The starting design was a 118-residue nanobody directed at a rhodanese domain-containing protein from Chytriomycetaceae, possibly a single domain of it.

Target sequence: MWSSQSAPTLEPEELADWMRDPSKKPNVDYLVVDVRDEDFIGGHISKALNVPSKDFHKDPSSFAAQLAAPKKVVFHCALSQVRGPKAANAYLRDVVAATGSNQQVYVLQGGFTSWQLRYGKDASLTENYDEELWKHNY

Starting nanobody: EVQLVESGGGLVQPGGSLRLSCTASGMDSIYSELGWYRQAPGNQRELAATISDDGDTYYADSVKGRFTISRDKNTVYLQMNSLKPEDTAVYYCHLDIITPRLFEVQYWGQGTQVTVSS

This is the structural model for those sequences.
Amino acid sequence: MWSSQSAPTLEPEELADWMRDPSKKPNVDYLVVDVRDEDFIGGHISKALNVPSKDFHKDPSSFAAQLAAPKKVVFHCALSQVRGPKAANAYLRDVVAATGSNQQVYVLQGGFTSWQLRYGKDASLTENYDEELWKHNY
Amino acid sequence: EVQLVESGGGLVQPGGSLRLSCTASGMDSIYSELGWYRQAPGNQRELAATISDDGDTYYADSVKGRFTISRDKNTVYLQMNSLKPEDTAVYYCHLDIITPRLFEVQYWGQGTQVTVSS
Repeated sequence: MWSSQSAPTLEPEELADWMRDPSKKPNVDYLVVDVRDEDFIGGHISKALNVPSKDFHKDPSSFAAQLAAPKKVVFHCALSQVRGPKAANAYLRDVVAATGSNQQVYVLQGGFTSWQLRYGKDASLTENYDEELWKHNY
Repeated sequence: EVQLVESGGGLVQPGGSLRLSCTASGMDSIYSELGWYRQAPGNQRELAATISDDGDTYYADSVKGRFTISRDKNTVYLQMNSLKPEDTAVYYCHLDIITPRLFEVQYWGQGTQVTVSS
């Protein structure tokens, strides 16, 4: 029987709704963890924390204190196909399950690549956006 | 031009073993992760295992302890032991890279059938 212990995906629109909801506070109700490595360029989701996947996977538990405060933690990379899910599932097993935390862990569907297409120009949702970078590379 | 060449699928009885291989060629990357996804009939494609170019591995809970992924440069292997009927699926080689232009790009193999049946 297959295990069902993996982080569910979260649609970009739903995350945007959380960020626009005045009753929800960053690093209290939610935190976005961007695990891009050298490809952490061209902008990022507002108030996201960059934890490069290479660093995260060496010891996921070492990030427990830094990521412990929010009720919901949302992991992503550029495409959310490999690094994002890998980081989210490691956190779920090595931190949330290991400590009995009530945190909910998600993977942002489509990563930053999908996010910037819809929300890149929205300064309340995206910081340091480089539209020219994305126009020339996709 | 990136090419993925897979092999090793087949029919095996429950409890048996198979070894998949996949060779990636033609890529220009600063980071690469090779791996295997699988898709059973009527289901979504799911990640089974990956290995990065520096040797970090990941396994889905459903295969952990039974499957072993390994890598020699651009060739990835999946040793599948203690196979169960639930492992029956098409297994796809998957390549995820960061290019020198700092973009993430992914490629898929054509798939190889694994059937576990008594």

All structures and binding effects here were computed, and experiments might show otherwise. Residues are numbered sequentially along each chain, without an antibody numbering scheme.

The binder's CDR3 lay across the target's loops. Its I98 rested on target D39, L102 on E38 and I41, and F103 on L133, W134 and N137. Binder E104 formed a salt bridge with target R83 and hydrogen bonds to the backbone of A78 and L79. CDR1, CDR2 and the framework reached the target's basic helical residues K54, K86 and R93.

## Variant 1: positions 31, 58 and 102

Three binder mutations came together: Y to G at position 31, Y to K at position 58 and L to S at position 102. The original side chains touched target K54, K86 and N89, and E38 and I41, respectively. The combination was predicted to destabilize the complex severely and was dropped. No reliable pose emerged. Losing three sizeable contact surfaces probably mattered, but their effects could not be separated.

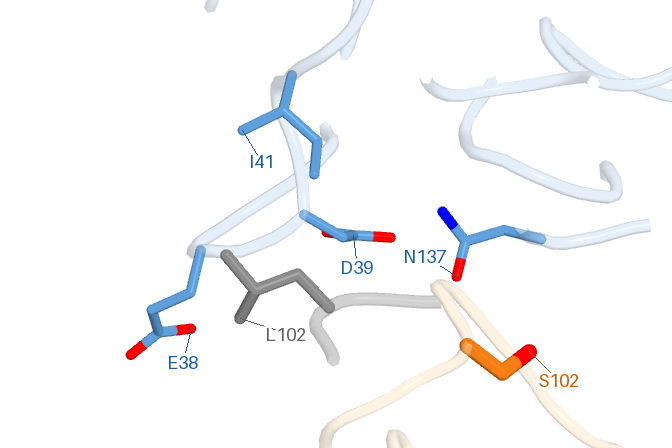
L to S at position 102, overlaid on the earlier pose near target E38, D39, I41 and N137, with the old side chain gray, the new one orange and target residues blue. The close-ups each come from a single predicted structure, whose polar contacts are dashed; the text follows the consensus of the predictions, so the two can differ.

## Variant 2: position 56

The mutation D to F at position 56 replaced a CDR2 residue that only grazed target H57 and K86. Predicted binding was essentially unchanged, so the starting design remained the current lead. The ring lay against target H57 and K58, but this added contact brought no net benefit.

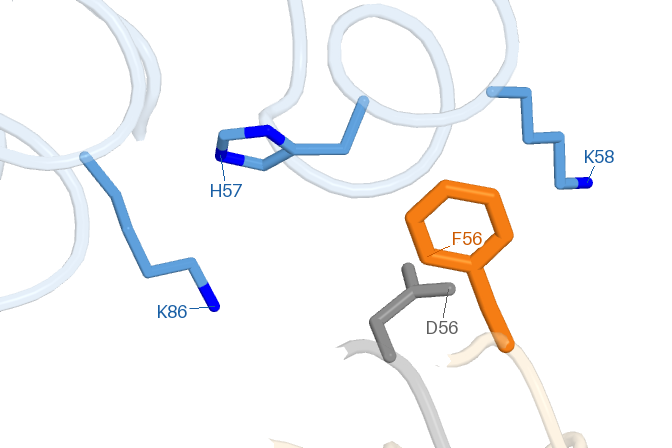
D to F at position 56, with target H57, K58 and K86.

## Variant 3: position 106

In CDR3, Q106 rested against target L79 and Q81 before the mutation Q to L at position 106. This variant was predicted to bind more tightly and became the current lead. Leucine kept both contacts and reached target V82, while binder L47 settled against target K86. A nonpolar side chain probably suited the small hydrophobic patch formed by L79 and V82.

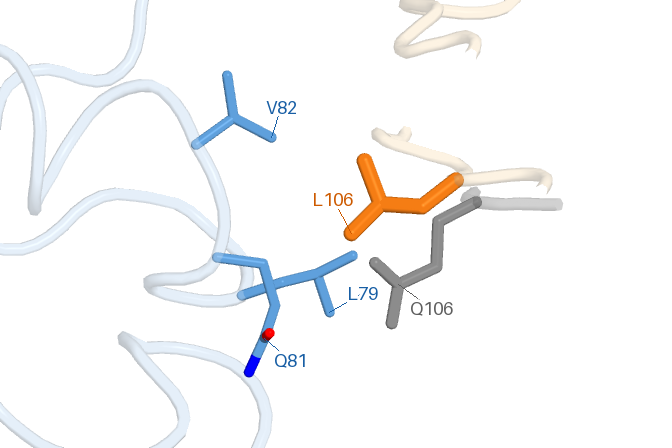
Q to L at position 106, with target L79, Q81 and V82.

## Variant 4: position 50

In the current lead, binder T50 of CDR2 hydrogen-bonded to target K86. The mutation T to V at position 50 was predicted to weaken binding and was not kept. Valine made no lasting target contact, although binder Y58 gained one with target H57. Because valine resembles threonine in shape, the missing hydroxyl was the likely cause.

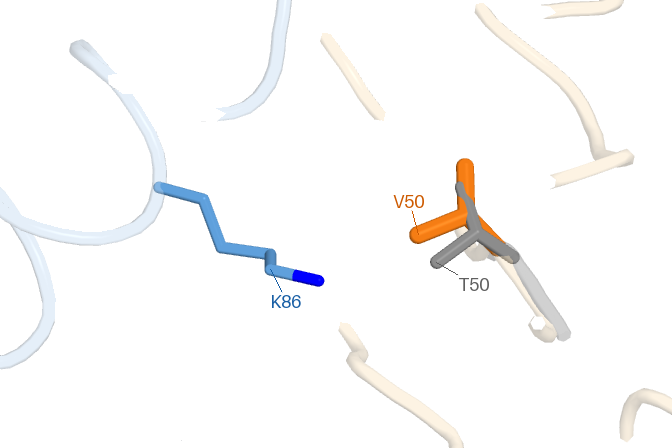
T to V at position 50, with target K86.

## Variant 5: position 98

Next came I to G at position 98, where the CDR3 isoleucine lay against target D39. The model predicted a large destabilization, and the variant was discarded. It had no dependable pose. Glycine removes the packing surface and loosens the backbone, either of which could have unsettled the loop.

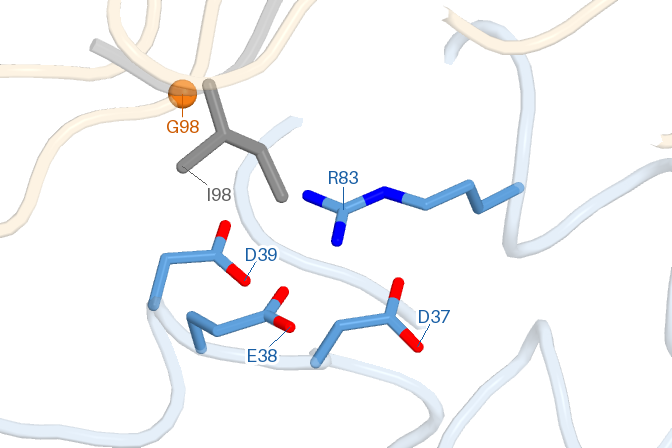
I to G at position 98, with target D37, E38, D39 and R83.

## Variant 6: positions 98, 101 and 102

This variant combined I to L at position 98, R to Y at position 101 and L to I at position 102. Binder I98 had touched target D39, R101 had hydrogen-bonded to N137, and L102 had contacted E38 and I41. Weaker binding was predicted, and the current lead stood.

Binder L98 still met target D39, but Y101 found no steady partner and I102 exchanged target I41 for D39. Contacts shifted elsewhere too, including loss of the hydrogen bond from binder T50 to target K86. CDR3 may have sat differently, though no single mutation could be blamed.

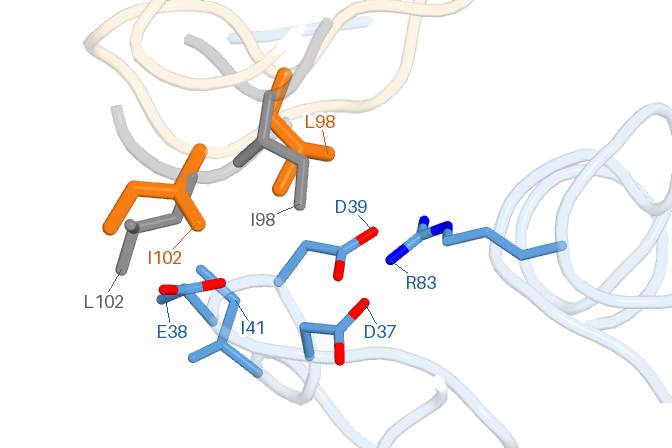
L to I at position 102 and I to L at position 98, with target D37, E38, D39, I41 and R83.

## Variant 7: position 96

Binder D96, in CDR3, packed against target V82. With D to Y at position 96, the complex was predicted to be far less stable, and the mutation was rejected. The model could not place this binder with confidence. The ring may have been too bulky, or the aspartate may have had a role beyond packing.

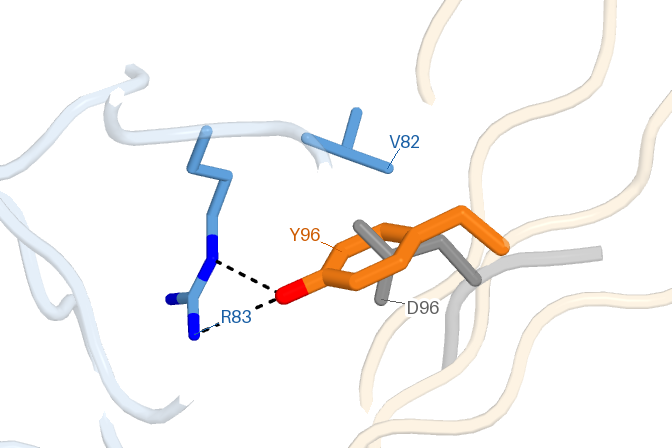
D to Y at position 96, with target V82 and R83.

## Variant 8: position 98

The isoleucine against target D39 was changed again, by I to E at position 98. This variant was predicted to bind much more weakly and was set aside. No convincing pose was found. Nearby target D37, E38 and D39 would probably repel a carboxylate, and glutamate shared with glycine the loss of hydrophobic bulk.

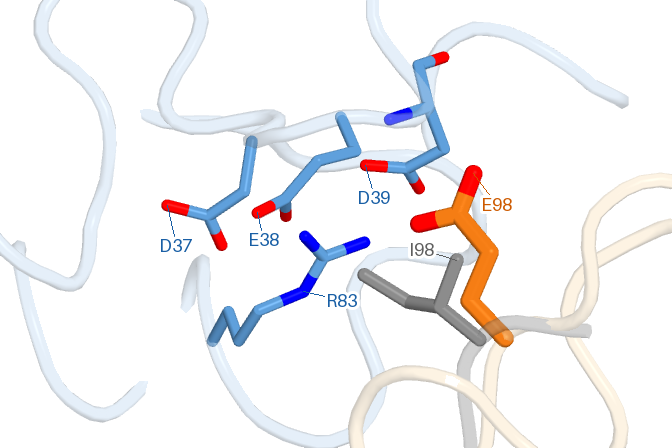
I to E at position 98, overlaid on the earlier pose near target D37, E38, D39 and R83.

## Variant 9: position 96

The mutation D to V at position 96 put a small hydrophobic residue in place of the aspartate touching target V82. It was predicted to destabilize the complex greatly, leaving the current lead in place. The pose was again uncertain. Bulk alone could not explain both valine and tyrosine, so the carboxylate may have supported the loop or complemented nearby target R83, although no such salt bridge was seen.

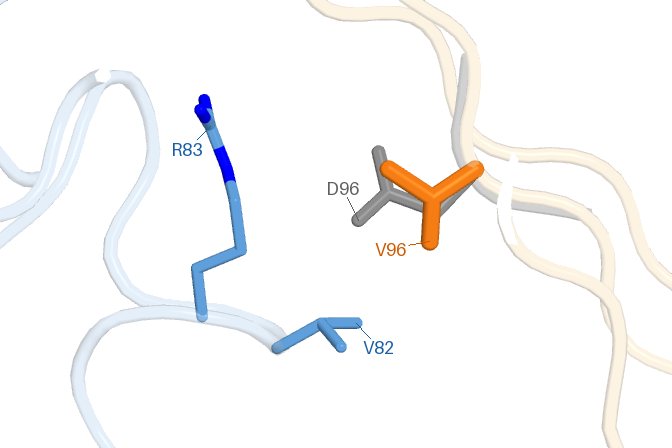
D to V at position 96, with target V82 and R83.

## Variant 10: position 56

In the current lead, binder D56 had no persistent target contact. The mutation D to L at position 56 was predicted to stabilize the complex and was carried forward. Leucine only brushed target K54 and H57, while binder E46 gained contact with target W2 and binder Y58 with H57. These contacts did not explain why leucine helped when phenylalanine had not.

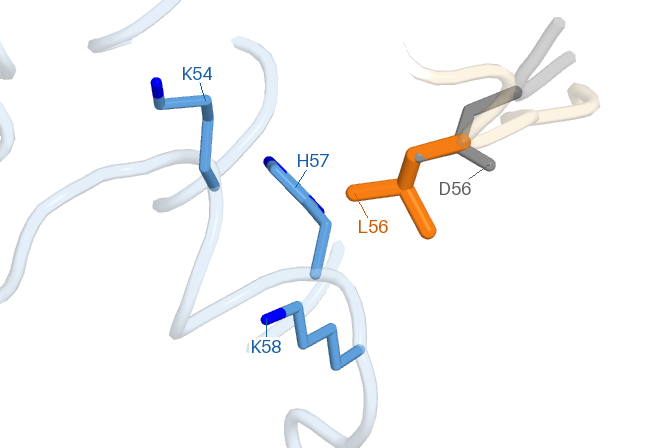
D to L at position 56, with target K54, H57 and K58.

## Variant 11: position 33

In CDR1, E33 formed a salt bridge with target K86. Shortening it, by E to D at position 33, made no appreciable difference to predicted binding, and glutamate was retained. Aspartate preserved the bridge, perhaps because the flexible lysine could adjust, and gains and losses elsewhere appeared to balance.

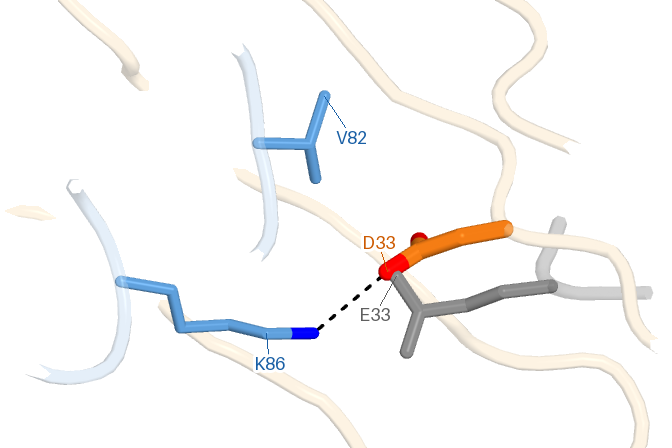
E to D at position 33, with target V82 and K86.

## Variant 12: position 58

The mutation Y to Q at position 58 replaced a CDR2 ring lying against target H57 and K86. The variant was predicted to bind more weakly and went no further. Glutamine held only the K86 contact. Binder D61 also lost its salt bridge to target R93, and binder E46 lost contact with target W2, suggesting that the ring had helped seat this side of the nanobody.

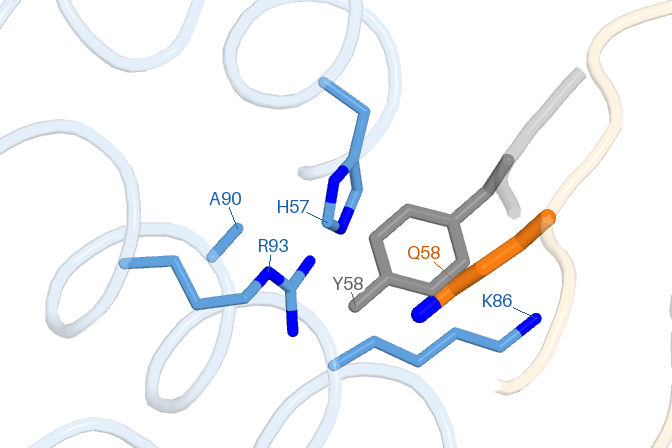
Y to Q at position 58, with target H57, K86, A90 and R93.

## Variant 13: position 102

Binder L102 touched target I41 in the current lead. After L to M at position 102, predicted stability stayed about level, so leucine remained. Methionine contacted target E38 as well as I41 and apparently served as an equivalent hydrophobic partner.

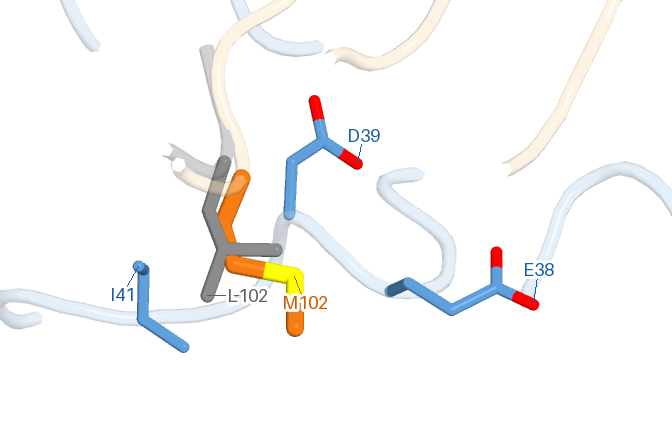
L to M at position 102, with target E38, D39 and I41.

## Variant 14: position 31

In CDR1, Y31 leaned on target K54 before the mutation Y to R at position 31. Tighter binding was predicted, making this variant the current lead. Arginine kept the K54 contact and formed salt bridges with target D37 and E38. Pairing with this acidic loop probably outweighed the repulsion from nearby target R83.

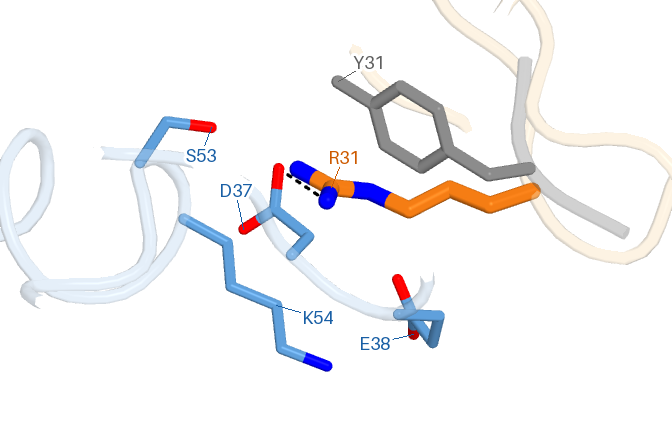
Y to R at position 31, with target D37, E38, S53 and K54.

## Variant 15: positions 33, 52 and 59

This variant carried E to G at position 33, S to D at position 52 and Y to D at position 59. Binder E33 had bridged to target K86, S52 had no regular partner, and Y59 had barely reached target R93. Together the mutations were predicted to stabilize the complex, and all three were kept.

Neither G33 nor D52 held a target contact, but binder D59 made a backbone hydrogen bond with target R93. Binder Y37 and R45 gained hydrogen bonds to target Q81, and binder Y58 to N89. Meanwhile binder R31 lost its bridge to target D37, and binder L106 left target L79 and V82. The nanobody may have settled into a better polar network, but no mutation could be credited individually.

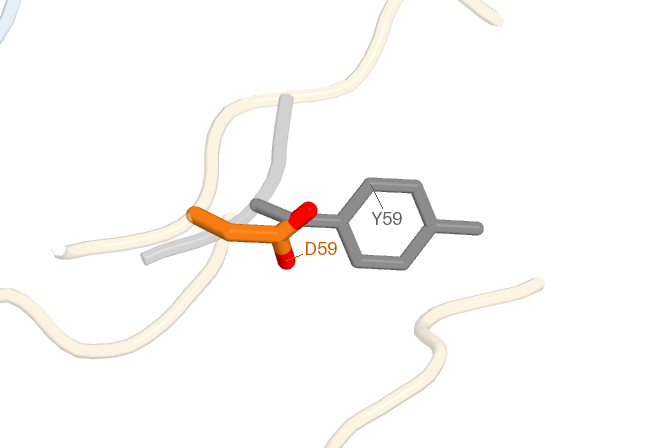
Y to D at position 59, with no target residue close enough to be drawn.

## The resulting design

Variant 15 was the best design overall, with a confidently modelled interface and much tighter predicted binding than the start. It differed from the start by R31, G33, D52, L56, D59 and L106.

Final nanobody: EVQLVESGGGLVQPGGSLRLSCTASGMDSIRSGLGWYRQAPGNQRELAATIDDDGLTYDADSVKGRFTISRDKNTVYLQMNSLKPEDTAVYYCHLDIITPRLFEVLYWGQGTQVTVSS

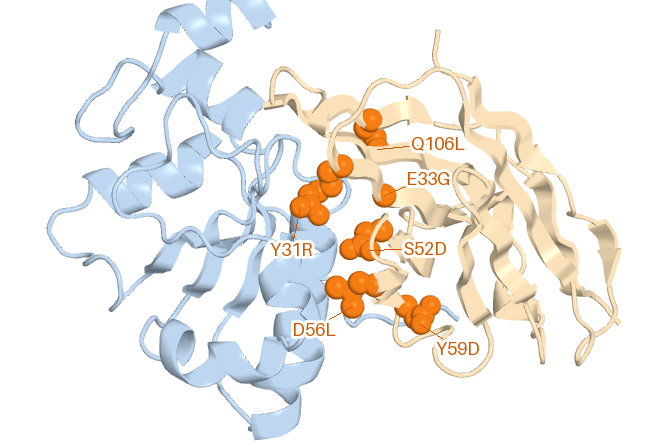
The whole final complex, with the target pale blue, the binder pale orange and side chains that differ from the start as orange spheres.

Against the target's acidic D37–D39 loop and I41, the predictions favored arginine at binder position 31, isoleucine at 98, and leucine or methionine at 102. Near target L79, Q81 and V82, they favored aspartate at 96 and leucine at 106. Along the target's basic helical surface, they favored a hydroxyl at 50, leucine at 56 and tyrosine at 58, while the salt bridge from 33 was dispensable in the final combination. Binder D61, F103 and E104 also carried the modelled interface, though none was varied.

The predictions argued against glycine or glutamate at 98, tyrosine or valine at 96, valine at 50 and glutamine at 58. The largest predicted losses from single mutations came at 96 and 98, making these the positions most worth preserving.